# Changes to a minibinder against Fic

The target is the filamentation induced by cAMP protein Fic, from Gammaproteobacteria.

Target sequence: MTNEQKKALFSSTRMHSELVYNMTKLESNPYTYSEVKTLLDGITVGGRKLSDQEQVLRVSHAWEELRSQIAQNTFTLTKENFIHFNQIVAENEALMVGSFRTGQVYIAGVEKYTPPKAEYLDDIFTQMLNDFHQLDLNTHDKAFWLFLQCARHQFFYDGNKRTAQLMMNGFLLTNGLAVVSIPARLKRSYDRKMTRFYDTNKMEPMMNFLRKLAASGRYE

Starting binder sequence: SRPPTTPRERRMARRAERLLTQILDDLHQLFYGRGVSRAERRRRARSVRRNLRRLQRLAGQGSPEAARAYREVINDLFDGEKGLQLLEEILNN

The predicted pose of the binder on its target:
């Protein structure tokens, strides 16, 4: 591993509680930042649903697994690894895990766009990765493109955004770049921009949103 | 900061880079290494502590590269002084 890869990996470890909090808050998990830290220290948080606690712990496990794969140089952008991360984050939450979905799904709040029929997902995934590897874009833009395509295709019954973020950040870390996390405080803006992206397939508003996050996080 | 221009400044910059690389290698094994024995953890923690002191000394001699490397480890990787306390705990156990 290069020094840049090691530094990016360590930085993501230091940010672990923040990364877990941000990702679960985008799922409307009620845990506060302090409650996430308490739970990750092994102390239960009273008055919370078991399903919300499990989601926090599974997201934490997924970030640890991602960093382990980067540290061991085993991270890959493959169907198997996408499914692996989805299973970690969505076990006991999704209708099924361990494969791409077999039935139709819809995106909450999205009226014009319907995700692909399940029978097309294997071909869509293969084409997406082929397109990804041929993109003439800088590393950040390739990562953001991958995230947006994974989110819009909805390969899974649940955990699509969490899985897409993990795979995007695995690609960034592999290239020695800092992780990009969507801050919980920006959830409303993020949701609005994603809904428009889902309906229109116009990537630029979300690309600009993600570029701004990468710029501020990289400096600070 | 400006790039190093004298032979002395270039030697100090190369030494700062070597020290940082050694620290990052040791931390990688401490945090992500598989099957790392208690004895190896202690050796690497001692190495990190020693090399951080060397970076700090080199920064005091006027190396901006060493000062930057020291800050990166302490502030970005160890969240300030808390990381140094973790190293001492490893060394005392």
């Amino acid at each position: 591993m290069t020094n840049e890869q090691k530094k990016a990996l360590f930085s993501s470890t230091r940010m672990h509680s923040e990364l877990v909090y941000n990702m679960t808050k985008l799922e409307s998990n009620p845990y506060t930042y302090s409650e996430v830290k308490t739970l990750l220290d092994g102390i239960t948080v009273g008055g919370r649903k078991l399903s919300d606690q499990e989601q926090v712990l599974r997201v934490s496990h997924a970030w640890e697994e991602l960093r382990s794969q980067i540290a061991q140089n085993t991270f890959t952008l493959t169907k198997e690894n996408f499914i692996h991360f989805n299973q970690i984050v969505a076990e006991n939450e999704a209708l099924m895990v361990g494969s791409f979905r077999t039935g139709q799904v819809y995106i909450a709040g999205v009226e014009k766009y319907t995700p692909p029929k399940a029978e097309y997902l294997d071909d869509i995934f293969t084409q997406m990765l082929n397109d990804f590897h041929q993109l003439d874009l800088n590393t950040h833009d390739k990562a953001f493109w991958l995230f947006l395509q994974c989110a819009r295709h909805q390969f899974f019954y649940d955990g699509n955004k969490r899985t897409a973020q993990l795979m995007m950040n695995g690609f960034l870390l592999t290239n020695g770049l800092a992780v990009v996390s969507i801050p919980a405080r920006l959830k409303r803006s993020y949701d609005r921009k994603m809904t428009r992206f889902y309906d229109t397939n116009k990537m630029e508003p979300m690309m600009n949103f993600l570029r701004k996050l990468a710029a501020s996080g990289r400096y600070e | 900061s400006r790039p190093p221009t004298t032979p002395r400044e270039r030697r100090m910059a190369r030494r700062a880079e070597r020290l940082l690389t050694q620290i990052l290698d040791d931390l990688h094994q401490l945090f992500y290494g598989r099957g790392v024995s208690r004895a190896e953890r202690r050796r690497r923690a001692r190495s990190v502590r020693r090399n951080l002191r060397r970076l700090q000394r080199l920064a005091g001699q006027g190396s901006p590269e060493a000062a930057r490397a020291y800050r990166e480890v302490i502030n970005d990787l160890f969240d300030g002084e808390k990381g140094l306390q973790l190293l001492e705990e490893i060394l005392n156990n």

Every structure and every verdict on binding here comes from a prediction of the interface, not from a measurement.

## Trial 1: Leu86Trp

Leu86Trp, in helix 4 of the starting binder, is expected to enhance affinity. Neither the leucine nor the larger tryptophan makes a lasting contact with the target at this stage, so the contacts do not explain the gain. The variant becomes the reference, the best design so far, on which new changes are made and judged.

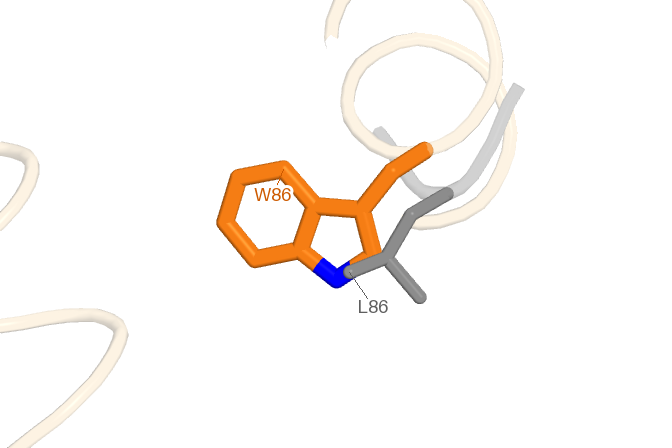
Leu86Trp, with the old side chain gray and the new one orange; target residues, blue in close-ups, are too distant to appear here. Here and below, any dashes link polar atoms that lie close in one sampled model; only those that persist from model to model count as bonds in the text.

## Trial 2: Leu24Phe, Leu27Val and His28Tyr

With Leu24Phe, Leu27Val and His28Tyr in helix 1, computed binding goes down sharply. In the reference, binder Leu24 rests against target Asn3, Lys6, Lys7 and Phe10, binder Leu27 meets the same phenylalanine, and binder His28 lies against target Met1, Lys6 and Ala71. The variant cannot be placed reliably and is dropped. Enlarging two side chains while shortening a third may spoil a closely fitted surface.

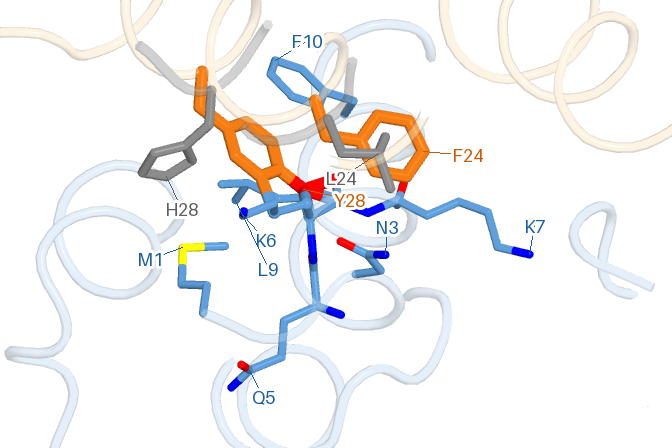
His28Tyr and Leu24Phe, with target residues including Met1, Asn3, Lys6, Lys7 and Phe10.

## Trial 3: Leu27Lys and Glu72Lys

Leu27Lys in helix 1 and Glu72Lys in helix 3 are expected to reduce affinity greatly. No dependable binding arrangement emerges, and the reference stands. One lysine replaces a hydrophobic partner of target Phe10, while the other reverses the charge that pairs with target Lys7. Either burial of a charge or repulsion could account for the loss.

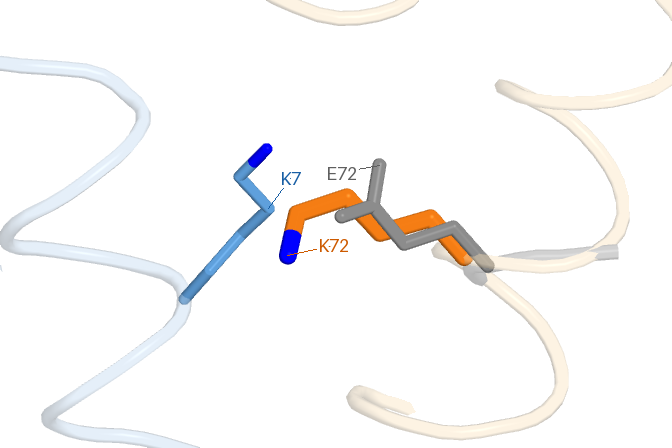
Glu72Lys beside target Lys7, with the variant superimposed on the reference pose.

## Trial 4: Glu17Leu and Phe78Gln

Computed binding goes up when Glu17Leu in helix 1 accompanies Phe78Gln in the loop after helix 3. Binder position 17 trades a hydrogen bond to target Asn3 for a glancing contact, and position 78 only grazes target Arg14 before and after.

Elsewhere, target Lys7 switches its salt bridge from binder Glu72 to binder Asp76, which also gains contact with target Phe10. Binder Tyr32 now reaches target Arg67. The benefit may therefore be indirect. Both changes enter the reference.

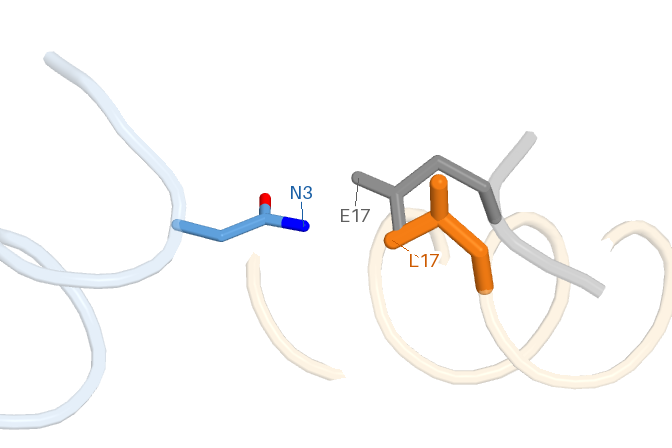
Glu17Leu beside target Asn3.

## Trial 5: Leu27Val, Glu72Lys and Asp76Asn

Combining Leu27Val, Glu72Lys and Asp76Asn sends computed binding far down. In the reference, Asp76 of binder helix 3 forms a salt bridge with target Lys7, nestles against target Phe10 and Ser11, and makes a hydrogen bond to that serine and a backbone one to target Arg14. The variant has no trustworthy placement and is discarded. Removing two negative charges near target Lys7 is plausibly costly, and valine may cover target Phe10 less well.

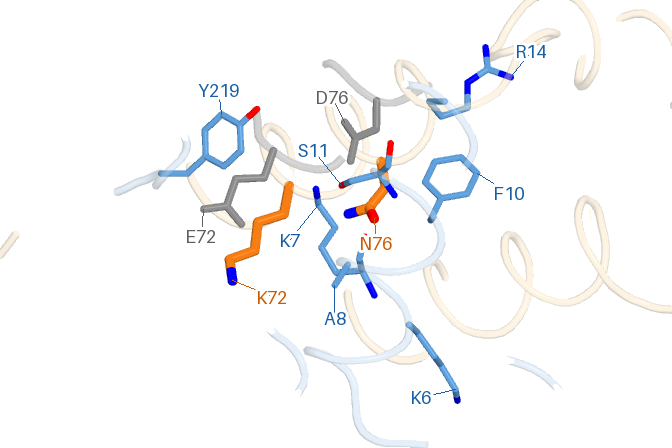
Asp76Asn and Glu72Lys laid onto the reference pose, near target Lys7, Phe10, Ser11 and Arg14.

## Trial 6: Phe31Leu, Asn75Ile and Leu77Tyr

Phe31Leu in helix 1, together with Asn75Ile and Leu77Tyr in helix 3, is expected to reduce affinity. Binder Leu31 still meets target Phe10 and Thr13, and binder Ile75 gains a backbone hydrogen bond to target Arg14. Binder Tyr77 leans on that arginine but loses the leucine's backbone bond to it and its contact with target Phe10.

The binder shifts, and its Glu72 regains the salt bridge to target Lys7. Binder Asp76 loses that bridge, its contact with target Phe10 and its hydrogen bond to target Ser11. These losses seem to outweigh the gains, and the reference stays.

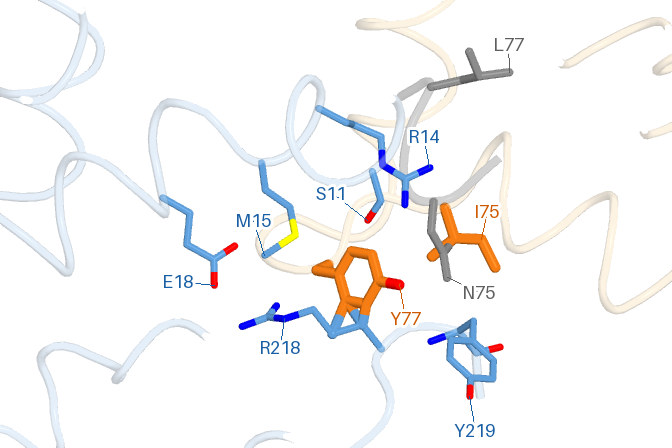
Leu77Tyr and Asn75Ile near target Ser11, Arg14, Met15 and Arg218, with the old binder laid onto the new pose.

## Trial 7: Met12Leu and Glu72Asp

Computed binding goes down with Met12Leu in helix 1 and Glu72Asp in helix 3. Binder position 12 has no stable target partner in either form, while Asp72 sits against target Lys7, which the glutamate only brushes. Binder Tyr32 gains a hydrogen bond to the backbone of target Leu9 but leaves target Arg67. This exchange offers no clear cause, and the pair is not kept.

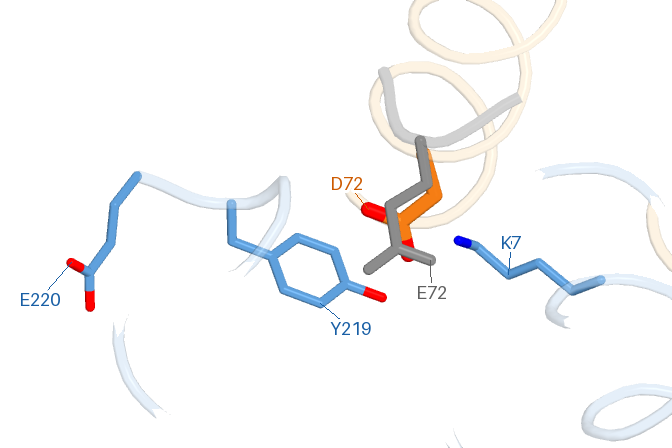
Glu72Asp with target Lys7, Tyr219 and Glu220.

## Trial 8: Glu72Asp and Gln85Glu

Paired instead with Gln85Glu in helix 4, Glu72Asp gives a variant that is expected to reduce affinity. Binder position 85 stays clear of the target, but Asp72 now lies close to target Glu220. Repulsion between these carboxylates may contribute in this particular model. The reference is retained.

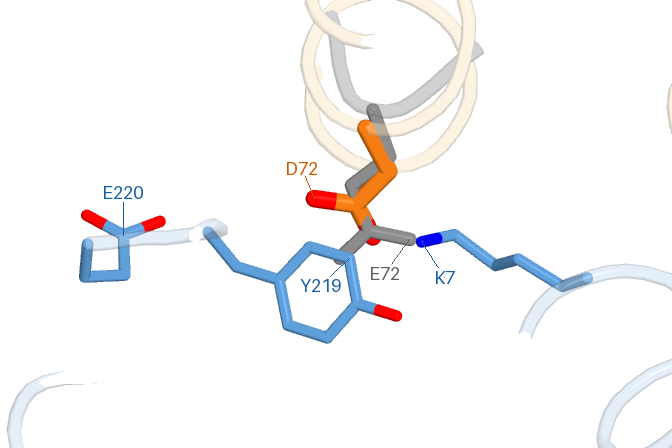
Glu72Asp among target Lys7, Tyr219 and Glu220.

## Trial 9: Arg71Ala and Asp76Arg

After Arg71Ala and Asp76Arg in helix 3, computed binding goes down steeply. The variant finds no convincing position on the target and is set aside. Binder Arg71 has no regular target contact to lose, so suspicion falls on position 76, where a long, positive side chain replaces the compact acidic partner of target Lys7.

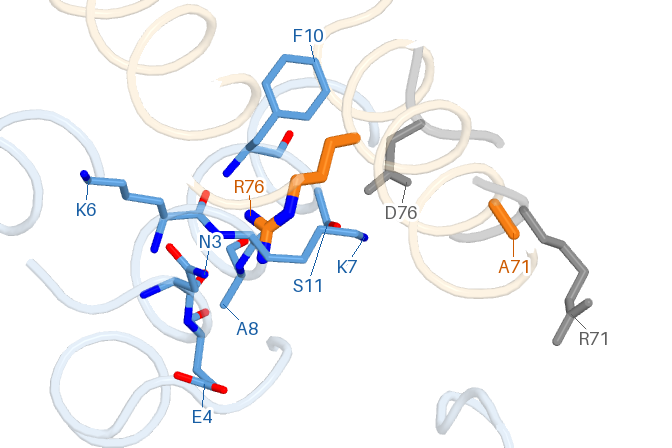
Asp76Arg and Arg71Ala superimposed on the reference pose, with target residues including Lys7, Phe10 and Ser11.

## Trial 10: Tyr32Ala and Asp76Leu

Tyr32Ala in helix 1 and Asp76Leu in helix 3 are expected to reduce affinity severely. In the reference, binder Tyr32 lies against target Leu9, Arg67 and Ala71 and hydrogen-bonds to target Thr13. Alanine has neither the ring nor the hydroxyl, and leucine cannot reproduce the aspartate's polar side-chain bonds. Two anchors are probably weakened at once. The modelled placement becomes unreliable, and neither change is kept.

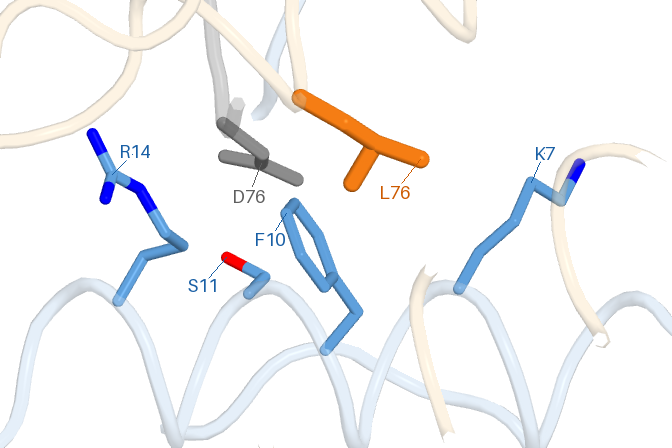
Asp76Leu with target Lys7, Phe10, Ser11 and Arg14.

## Trial 11: Arg57Glu, Glu72Asp and Leu91Ile

With Arg57Glu in helix 2, Glu72Asp in helix 3 and Leu91Ile in helix 4, computed binding goes up. Binder positions 57 and 91 have no lasting target contacts, and position 72 skims target Lys7 with either acid, so the contacts leave the gain unexplained. Since Glu72Asp also occurs in two losing variants, the accompanying changes appear to matter. All three pass into the reference.

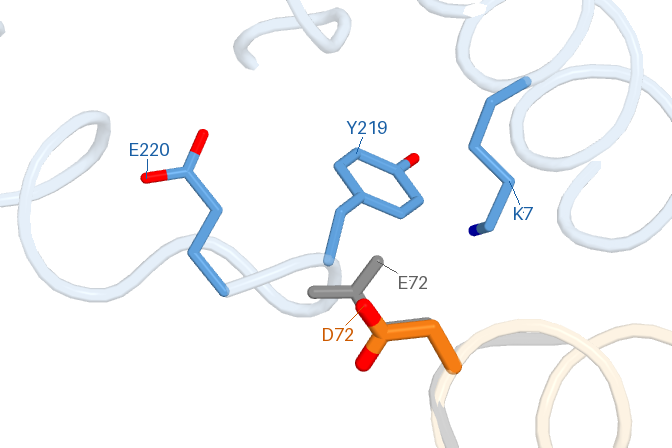
Glu72Asp shown with target Lys7, Tyr219 and Glu220.

## Trial 12: Tyr32His, Leu77Thr and Gln78Glu

The combination of Tyr32His, Leu77Thr and Gln78Glu is expected to reduce affinity by a wide margin. No reliable complex is predicted, and the reference holds. Histidine may be too short to preserve the tyrosine's bond to target Thr13, and threonine offers target Phe10 less hydrophobic surface than leucine. An acid in the binder loop near target Arg14 does not rescue the combination.

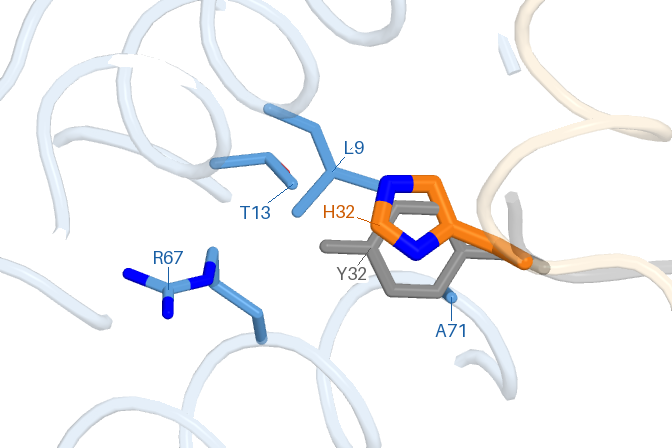
Tyr32His laid onto the reference pose, with target Leu9, Thr13, Arg67 and Ala71.

## Trial 13: Glu88Asp

Computed binding goes down with Glu88Asp alone. Neither acid at this helix 4 position engages the target, although binder Arg34 loses its contact with target Gln72. Aspartate generally suits helices less well than glutamate, so an effect through the binder's fold is possible. The reference keeps Glu88.

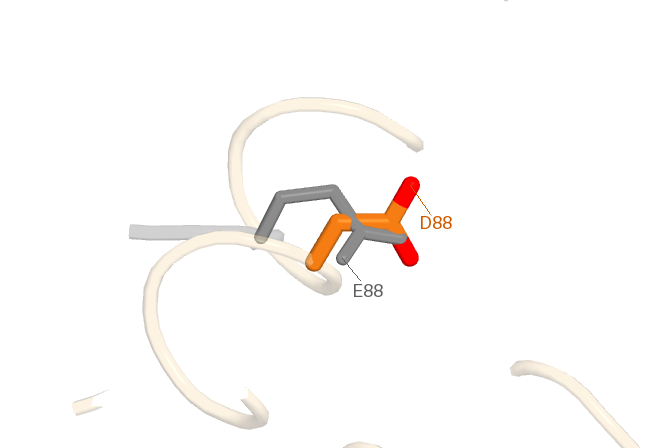
Glu88Asp, with no target residue near enough to be drawn.

## Trial 14: Val73Thr and Leu77Met

Val73Thr and Leu77Met, both in helix 3, are expected to enhance affinity. Binder position 73 gives up a marginal contact with target Lys7. Binder Met77 preserves the leucine's contact with target Phe10 and its backbone hydrogen bond to target Arg14. Flexible methionine may fit the aromatic ring more comfortably, but neither change is tested alone. The reference takes both.

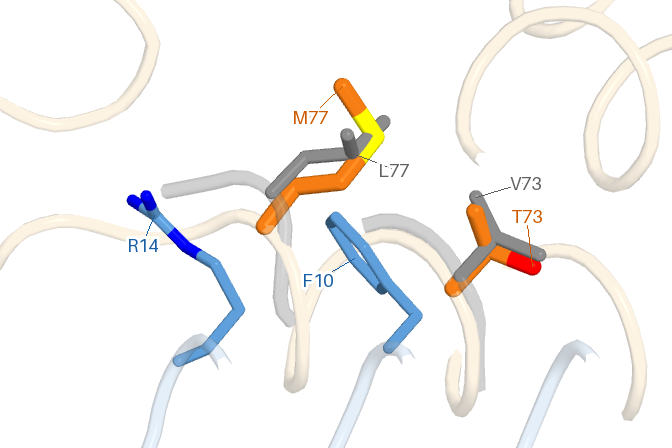
Leu77Met and Val73Thr with target Phe10 and Arg14.

## Trial 15: Asn75Glu and Asp76Phe

Asn75Glu and Asp76Phe drive computed binding sharply down. In the current reference, binder Asn75 touches target Glu220, and the salt bridge of binder Asp76 runs to target Arg218. Phenylalanine lies against target Lys7 and Phe10 but forfeits that bridge and the hydrogen bond to target Ser11. The backbone bond to target Arg14 passes to binder Glu75.

Binder Leu24 and Tyr32 gain contact with target Phe10 as binder Met77 loses it. The new packing apparently cannot replace the polar bonds, and the pair is rejected.

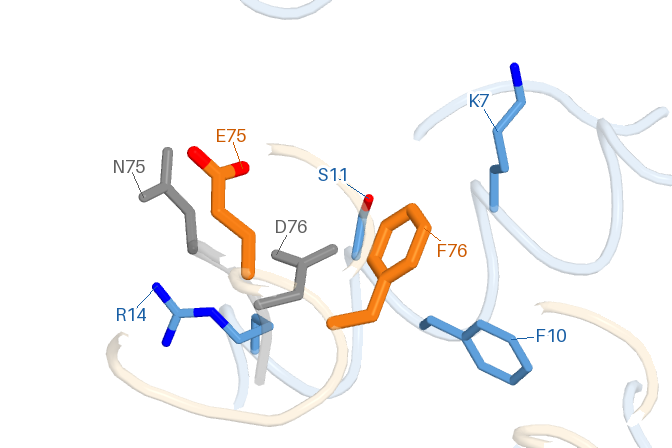
Asp76Phe and Asn75Glu with target Lys7, Phe10, Ser11 and Arg14, the old binder laid onto the new pose.

## Trial 16: His28Phe and Asp76Asn

His28Phe with Asp76Asn is expected to reduce affinity greatly. Binder Phe28 keeps the histidine's partners and adds target Leu9, but binder Asn76 retains only target Phe10. Around them, binder Leu24 and Tyr32 gain that phenylalanine, while binder Phe31, Tyr32 and Met77 lose target Thr13, Arg67 and Phe10, respectively. Asparagine is close to aspartate in size, which suggests that the missing charge matters. The reference is unchanged.

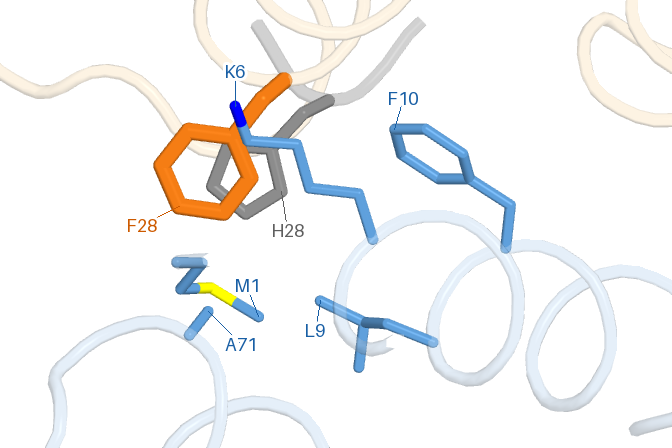
His28Phe with target Met1, Lys6, Leu9, Phe10 and Ala71.

## Trial 17: Asp76Ser and Asp79Glu

When Asp76Ser is joined by Asp79Glu in the following loop, computed binding goes down. Binder Ser76 touches only target Phe10, losing the bonds to target Ser11, Arg14 and Arg218. The longer binder Glu79 forms a salt bridge with target Arg14, which may explain why the drop is smaller than with other replacements of Asp76. Neither change is adopted.

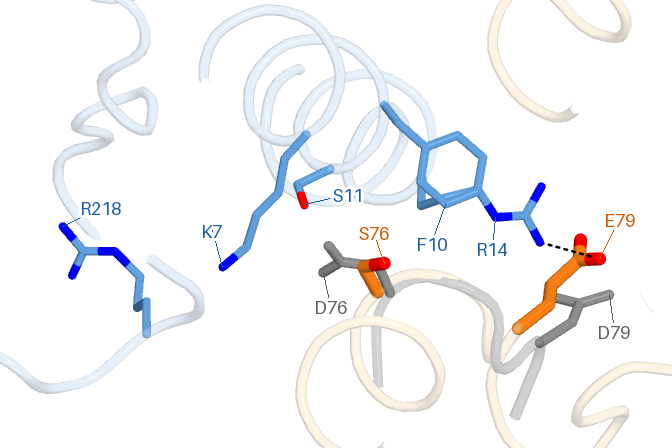
Asp76Ser and Asp79Glu with target Lys7, Phe10, Ser11, Arg14 and Arg218.

## The resulting design and what the predictions favor

The best design is that of trial 14, carrying Glu17Leu, Arg57Glu, Glu72Asp, Val73Thr, Leu77Met, Phe78Gln, Leu86Trp and Leu91Ile. Its interface is confidently modelled, and its computed binding is far above that of the start.

Final binder sequence: SRPPTTPRERRMARRALRLLTQILDDLHQLFYGRGVSRAERRRRARSVRRNLRRLQELAGQGSPEAARAYRDTINDMQDGEKGLQWLEEIINN

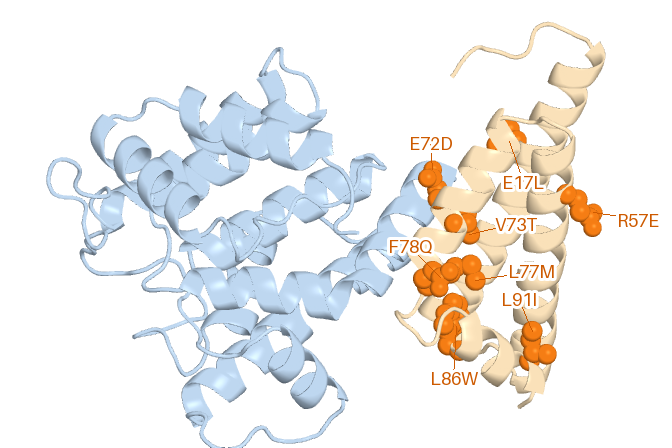
The whole final complex, with the target pale blue, the binder pale orange and side chains that differ from the start as orange spheres.

The predictions favor a binder that surrounds target Phe10 with hydrophobic side chains, here Leu27, Phe31 and Met77. Along binder helix 1, Leu24 and His28 fit against the target's N-terminal residues, Thr21 hydrogen-bonds to target Asn3, and Asp25 pairs with target Lys6. Binder Tyr32 supplies both aromatic packing and hydrogen bonds to target Thr13 and Arg67.

On helix 3, the predictions favor aspartate at position 76, where it bonds to target Ser11, Arg14 and Arg218. Every variant replacing it fares worse, though each carries other changes. Binder position 72 accepts either acid near target Lys7, depending on context, and binder Trp86 ends up against target Arg14.

The modelled gains come from peripheral or conservative changes that leave this core in place. The changes to avoid, judged from combinations, are loss of the binder's Asp76 or Tyr32, positive charge at positions 72 or 76, short or polar side chains facing target Phe10, and extra bulk at binder positions 24 and 28.